Scientist: An arginine on a helix of the iron transporter FeoA, from the Terrabacteria group, lies against three side chains of an 83-residue minibinder. FeoA is the target, with this sequence: MYLCDGTVGNSYKVKEIKLPINIEKRLEALGMTQGTPIEVLNSKGHGILIVKIRGTRFALGRNITKNILVG

The binder starts as: DEKEYRKEFKEIIKVVVEIMREEGINLKPKRQSSGGKVYLAESNKLVLYAVNLGKYGFAARVYDIKDKEKAEKDFEKNVKLSQ

Modelled complex:
Amino acid sequence: MYLCDGTVGNSYKVKEIKLPINIEKRLEALGMTQGTPIEVLNSKGHGILIVKIRGTRFALGRNITKNILVG
Amino acid sequence: DEKEYRKEFKEIIKVVVEIMREEGINLKPKRQSSGGKVYLAESNKLVLYAVNLGKYGFAARVYDIKDKEKAEKDFEKNVKLSQ
């Protein structure tokens, strides 16, 4: 299942980041690493997903979340 | 162009402010990388760090103002990675 289809209130673990390595490294520098739990806090218009990772809030576009496999 | 860039940044700021539900948040741009791909904005309560990932859109992280030094370190790291 992909993060973009995650439901508000649930947490998911990252299984795979299916993005180019340069993009993955930029997301890792923000604090998004494999195996990290991601809590879905809200879904906004235009495909923006609001998540919590390690106690910190992120706003992520759909082109990112549709490429993050979770379990 | 800069008009489209400012529109996208304003949308991300609006979403972040709505989630934080903090009154009087006035995020002022503080730093921008050359090429306009990494942004810091700051208020009296929080720091917003946003990156433009091209066709993958924007990602933004919100820090408490007390963590502003960490936000600046993350900015520098991401600038290096964007080059």

How do they meet?

Colleague: That arginine is the target's R26. Nearby, the binder's fourth strand pairs with the backbone of target R57, A59 and G61, while its first helix rests on target I48 and I50. The structures are modelled, so every effect on binding is a prediction rather than a measurement.

Scientist: The first round is R61M, on the binder's fourth strand. Gain, loss or no change?

Colleague: A predicted loss. The arginine hydrogen-bonds to the backbone of target L30 and lies against T56 and F58. Methionine's side chain cannot donate that bond, and the variant has no reliable placement.

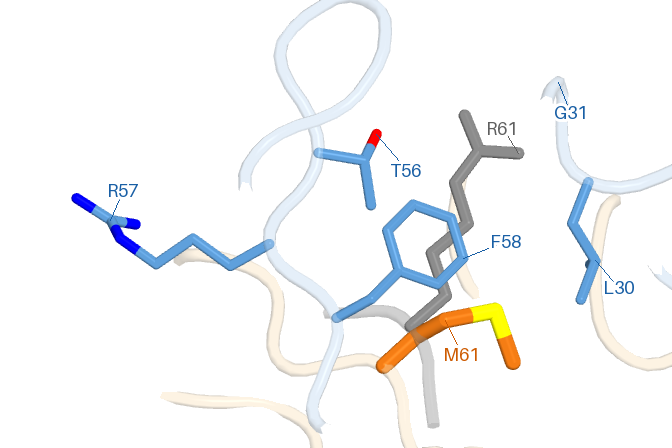
R61M beside target L30, T56 and F58, with the old side chain gray, the new one orange and target residues blue. The close-ups each come from a single predicted structure, whose polar contacts are dashed; the description keeps to bonds found in a majority of the models.

Scientist: Would you expect poorer binding from F58Q, on the same binder strand?

Colleague: No, far better binding is predicted, and it becomes the baseline. The backbone bond to target G61 persists. Binder I12 gains target A59 and L60, and binder E11 gains target H46, while binder L53 loses target I64. A polar side chain here may let the first helix settle closer.

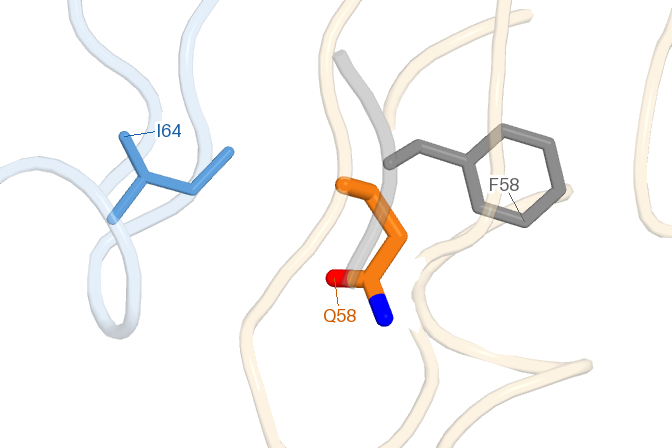
The binder's F58Q with target I64.

Scientist: Is L81I, in the second helix, expected to raise or lower binding?

Colleague: Lower it, most likely. Both isomers touch target R26, so the contacts leave the difference unexplained.

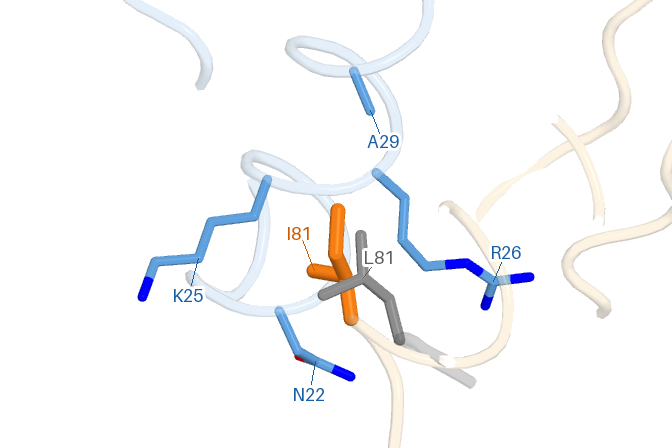
L81I with target N22, K25, R26 and A29.

Scientist: Does the binder attach better after A60I, in its fourth strand?

Colleague: No, it is predicted to attach far less well. The alanine pairs with target A59 through its backbone, and with isoleucine no dependable arrangement emerges. A bulky branch may crowd the paired strands.

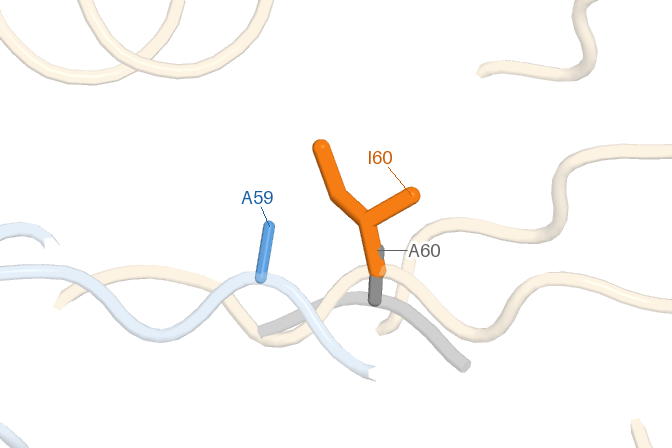
A60I with target A59.

Scientist: Stronger or weaker with E23D, in the first helix?

Colleague: Weaker, by prediction. Either acid forms a salt bridge with target R57, but the shorter aspartate may reach it less comfortably.

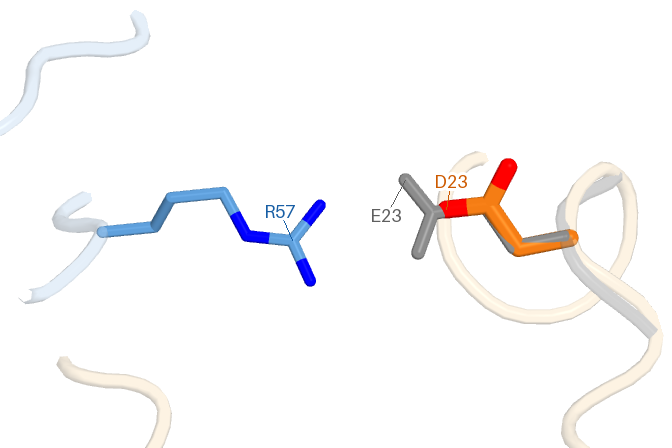
E23D with target R57.

Scientist: Is the binder's Q58M a gain, a loss or neither?

Colleague: A large computed loss. The backbone bond to target G61 goes, and methionine only grazes that region. Despite new contacts elsewhere, binder I12 leaves target A59 and L60. Glutamine outperforms both methionine and phenylalanine, suggesting that polarity suits this position.

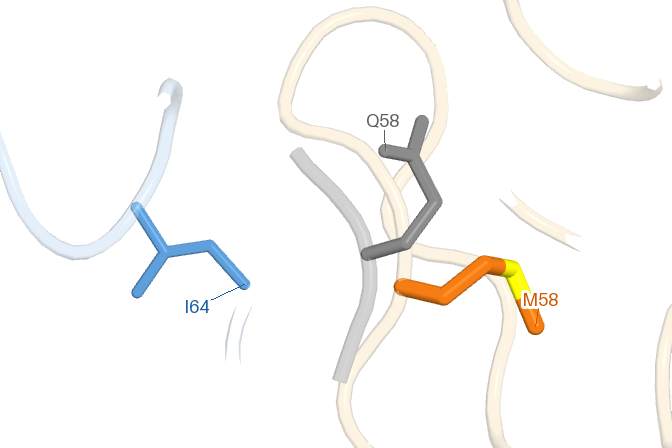
Q58M with target I64.

Scientist: Would you expect Y56T, in the fourth strand, to bind less well than the baseline?

Colleague: Yes, much weaker binding is expected. The tyrosine covers a hydrophobic patch around target P20 and I23. Threonine is probably too small to do so, though this variant's position on the target is uncertain.

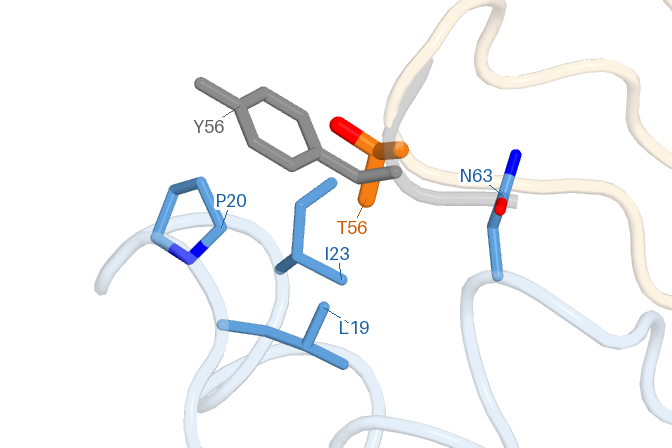
Y56T with target L19, P20, I23 and N63.

Scientist: Is A60L predicted to raise binding or lower it?

Colleague: Lower it sharply, most likely. Alanine's pairing with target A59 gives way to a complex that cannot be placed with confidence. Leucine branches farther from the backbone than isoleucine, so bulk seems the shared problem.

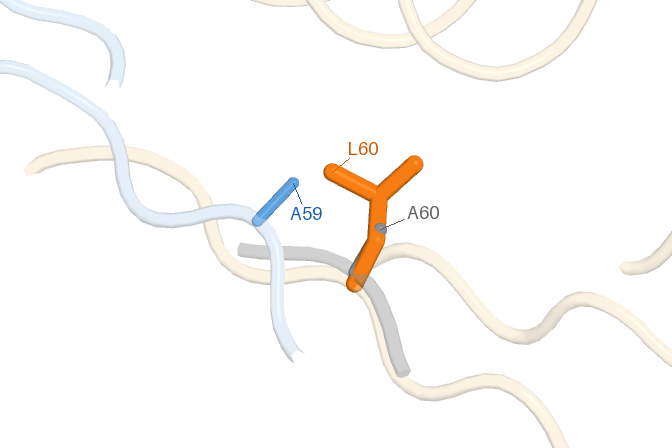
A60L with target A59.

Scientist: After R61L, does the binder hold on better?

Colleague: No, far less well in the model. Leucine still touches target L30 and F58, but gives up the hydrogen bond to L30's backbone and the contact with T56. Hydrophobic packing apparently replaces only part of what arginine does.

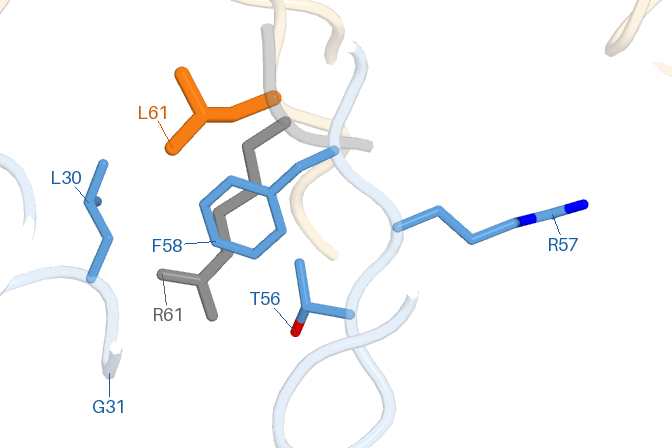
R61L with target L30, T56 and F58.

Scientist: Which word fits I12F, in the first helix: stronger or weaker?

Colleague: Stronger, as predicted binding goes, and it joins F58Q in the baseline. The ring keeps isoleucine's contacts with target I48, A59 and L60 and adds G61, plausibly covering that surface more fully. Binder V16, E22 and V62 gain target A59, K44 and R57 respectively, while binder E11 and L81 lose target H46 and R26.

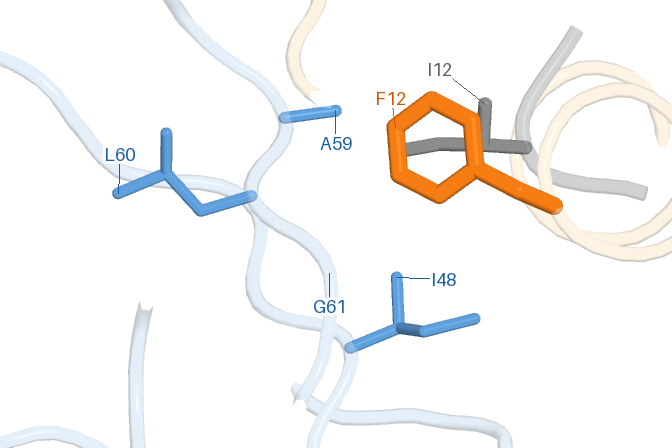
I12F with target I48, A59, L60 and G61.

Scientist: Gain, loss or no change from A60M on that baseline?

Colleague: A predicted loss. Methionine keeps the backbone bond to target A59 and adds packing against it. Its flexibility may soften the cost of its size, but alanine still fares better.

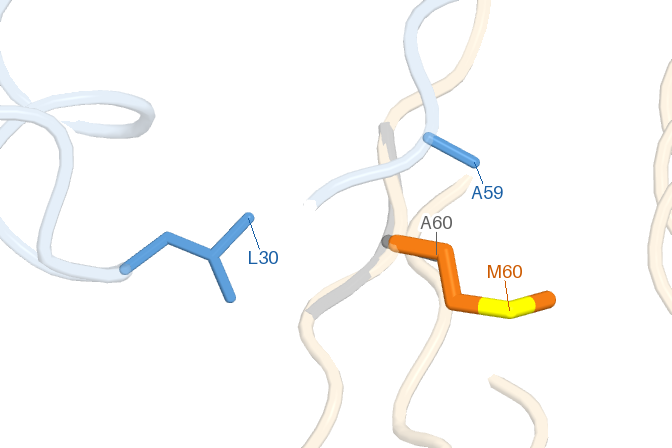
A60M with target L30 and A59.

Scientist: Is A60E expected to bind less well than the baseline?

Colleague: Yes, much weaker binding is predicted. Glutamate keeps the pairing with target A59 and adds packing and another hydrogen bond there. Although the binder's third strand gains contacts, its F12 loses target L60 and G61, and its V16 loses target A59. The larger, charged group may displace the first helix.

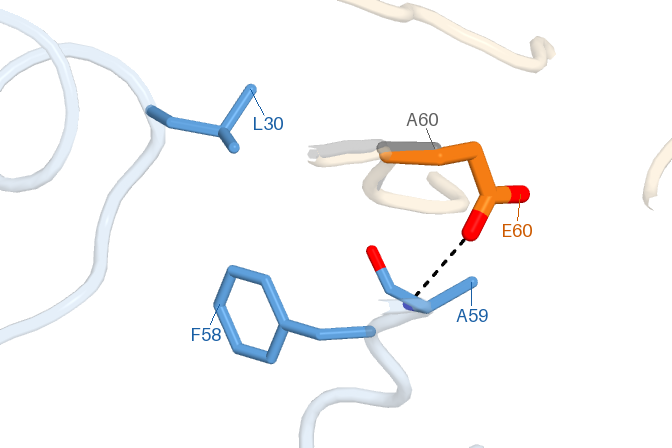
A60E with target L30, F58 and A59.

Scientist: With F12 now in the binder, is R61L expected to raise or lower binding?

Colleague: Lower it greatly, most likely. Again the bond to target L30's backbone and the contact with T56 disappear, and in this round binder Y49 also comes away from target L30.

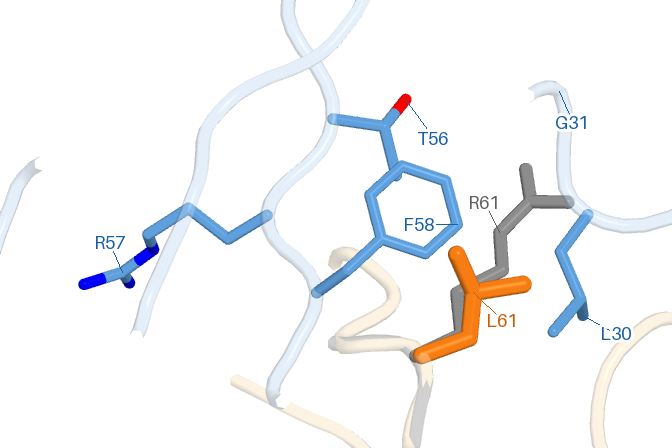
R61L with target L30, G31, T56, R57 and F58.

Scientist: Does the binder attach better with F12L?

Colleague: No, it is modelled to attach less well. Like isoleucine, leucine reaches target I48, A59 and L60 but misses G61. The contacts gained by binder V16, E22 and V62 also go, though others form. Both aliphatic residues trail phenylalanine, which argues for the broad ring.

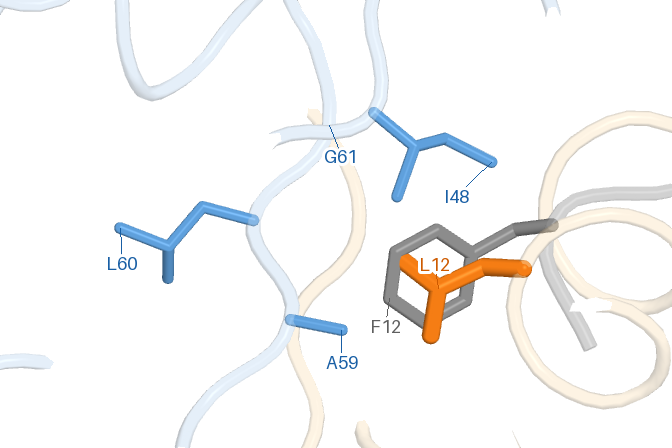
F12L with target I48, A59, L60 and G61.

Scientist: And R61M on the present baseline, stronger or weaker?

Colleague: Far weaker, by prediction. Methionine lies against target L30 and F58, as leucine does, without the hydrogen bond or the contact with T56. That points to arginine's reach and polar tip as the useful features.

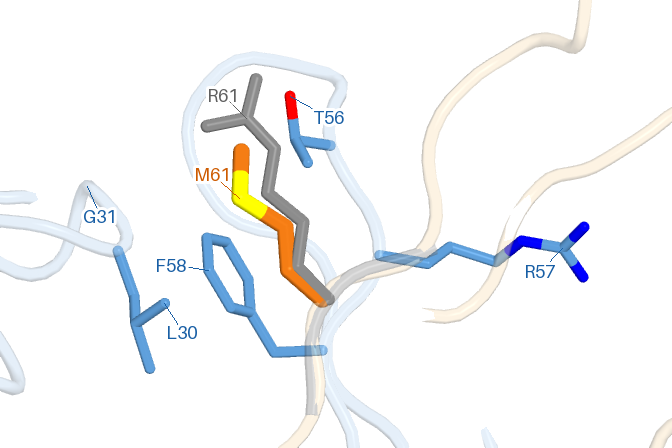
R61M with target L30, T56 and F58.

Scientist: Does Y49L, in the third strand, bring a gain, a loss or no change?

Colleague: A predicted gain, and the mutation enters the baseline. Leucine touches target L30 as tyrosine does, but now binder V51 reaches it too, and binder K77 and L81 meet target A29 and R26. The smaller side chain may let its neighbours close in on the target's helix.

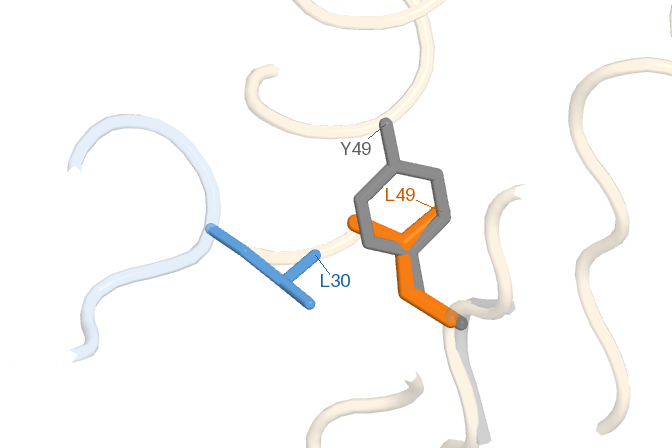
Y49L with target L30.

Scientist: Would you expect A59M, in the binder's own fourth strand, to bind less well?

Colleague: Yes, weaker binding is expected. The alanine only brushes the target, whereas methionine presses against target L27, L30, M32, F58 and L60. But binder L49 and V51 lose target L30, and binder K77 loses target A29, even as binder N78 gains a hydrogen bond to target R26. Filling this space may prop the neighbouring surfaces apart.

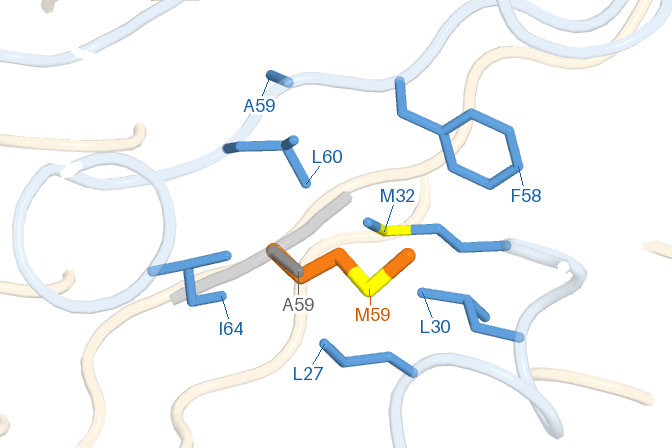
The binder's A59M with target L27, L30, M32, F58 and L60.

Scientist: Is E22K, in the first helix, expected to raise or lower binding?

Colleague: Neither; predicted binding stays about the same, and the baseline keeps glutamate. A salt bridge with target K44 becomes a pair of nearby positive charges. The contacts don't explain that tolerance, though water may screen the charges.

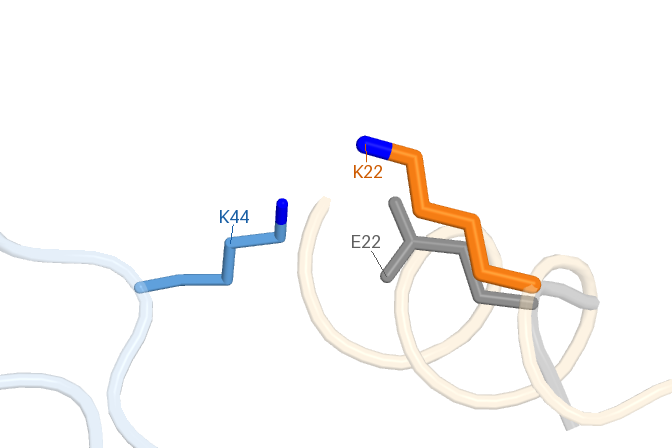
E22K with target K44.

Scientist: Does the binder attach better after V15L, in the same helix?

Colleague: No, it is predicted to attach about as before, so valine stays. Valine rests on target K44 and I48, while leucine only skims I48. That packing may contribute little.

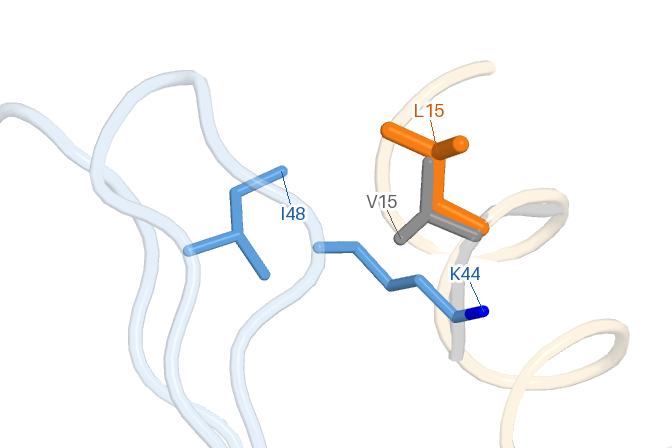
V15L with target K44 and I48.

Scientist: Which design comes out best overall?

Colleague: The one carrying I12F/Y49L/F58Q, which has a confidently modelled interface and far better predicted binding than the start: DEKEYRKEFKEFIKVVVEIMREEGINLKPKRQSSGGKVYLAESNKLVLLAVNLGKYGQAARVYDIKDKEKAEKDFEKNVKLSQ

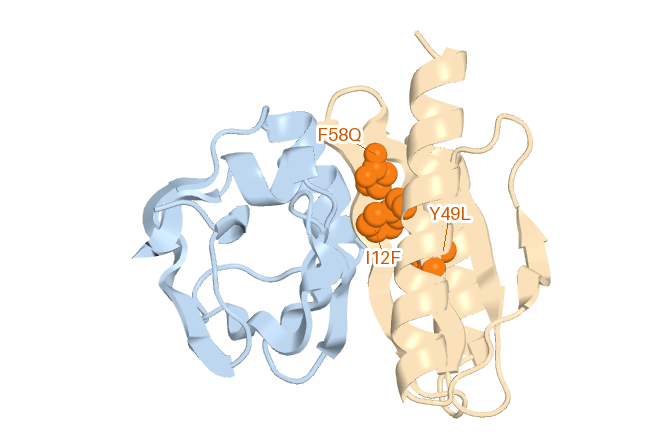
The whole final complex, with the target pale blue, the binder pale orange and the I12F/Y49L/F58Q side chains as orange spheres.

Scientist: What does this target want from a binder?

Colleague: The predictions favor a strand whose positions 58, 60 and 62 pair with the backbone of target G61, A59 and R57. Along that binder strand, they favor tyrosine at 56 over target P20 and I23, polar glutamine at 58, alanines at 59 and 60, and arginine at 61 to bond with target L30's backbone. On either side, they prefer phenylalanine at binder position 12 against target I48 and A59 to G61, and leucine at binder position 49 against target L30. Binder E23 suits target R57 better than aspartate does, and binder L81 suits target R26 better than isoleucine does.

Binder positions 15 and 22 tolerate the mutations tried. The predictions advise against enlarging binder position 59 or 60, shrinking 12 or 56, or putting a hydrophobic side chain at 58 or 61. They also suggest judging a side chain by its effect on its neighbours, since added contacts in one place can cost packing in another.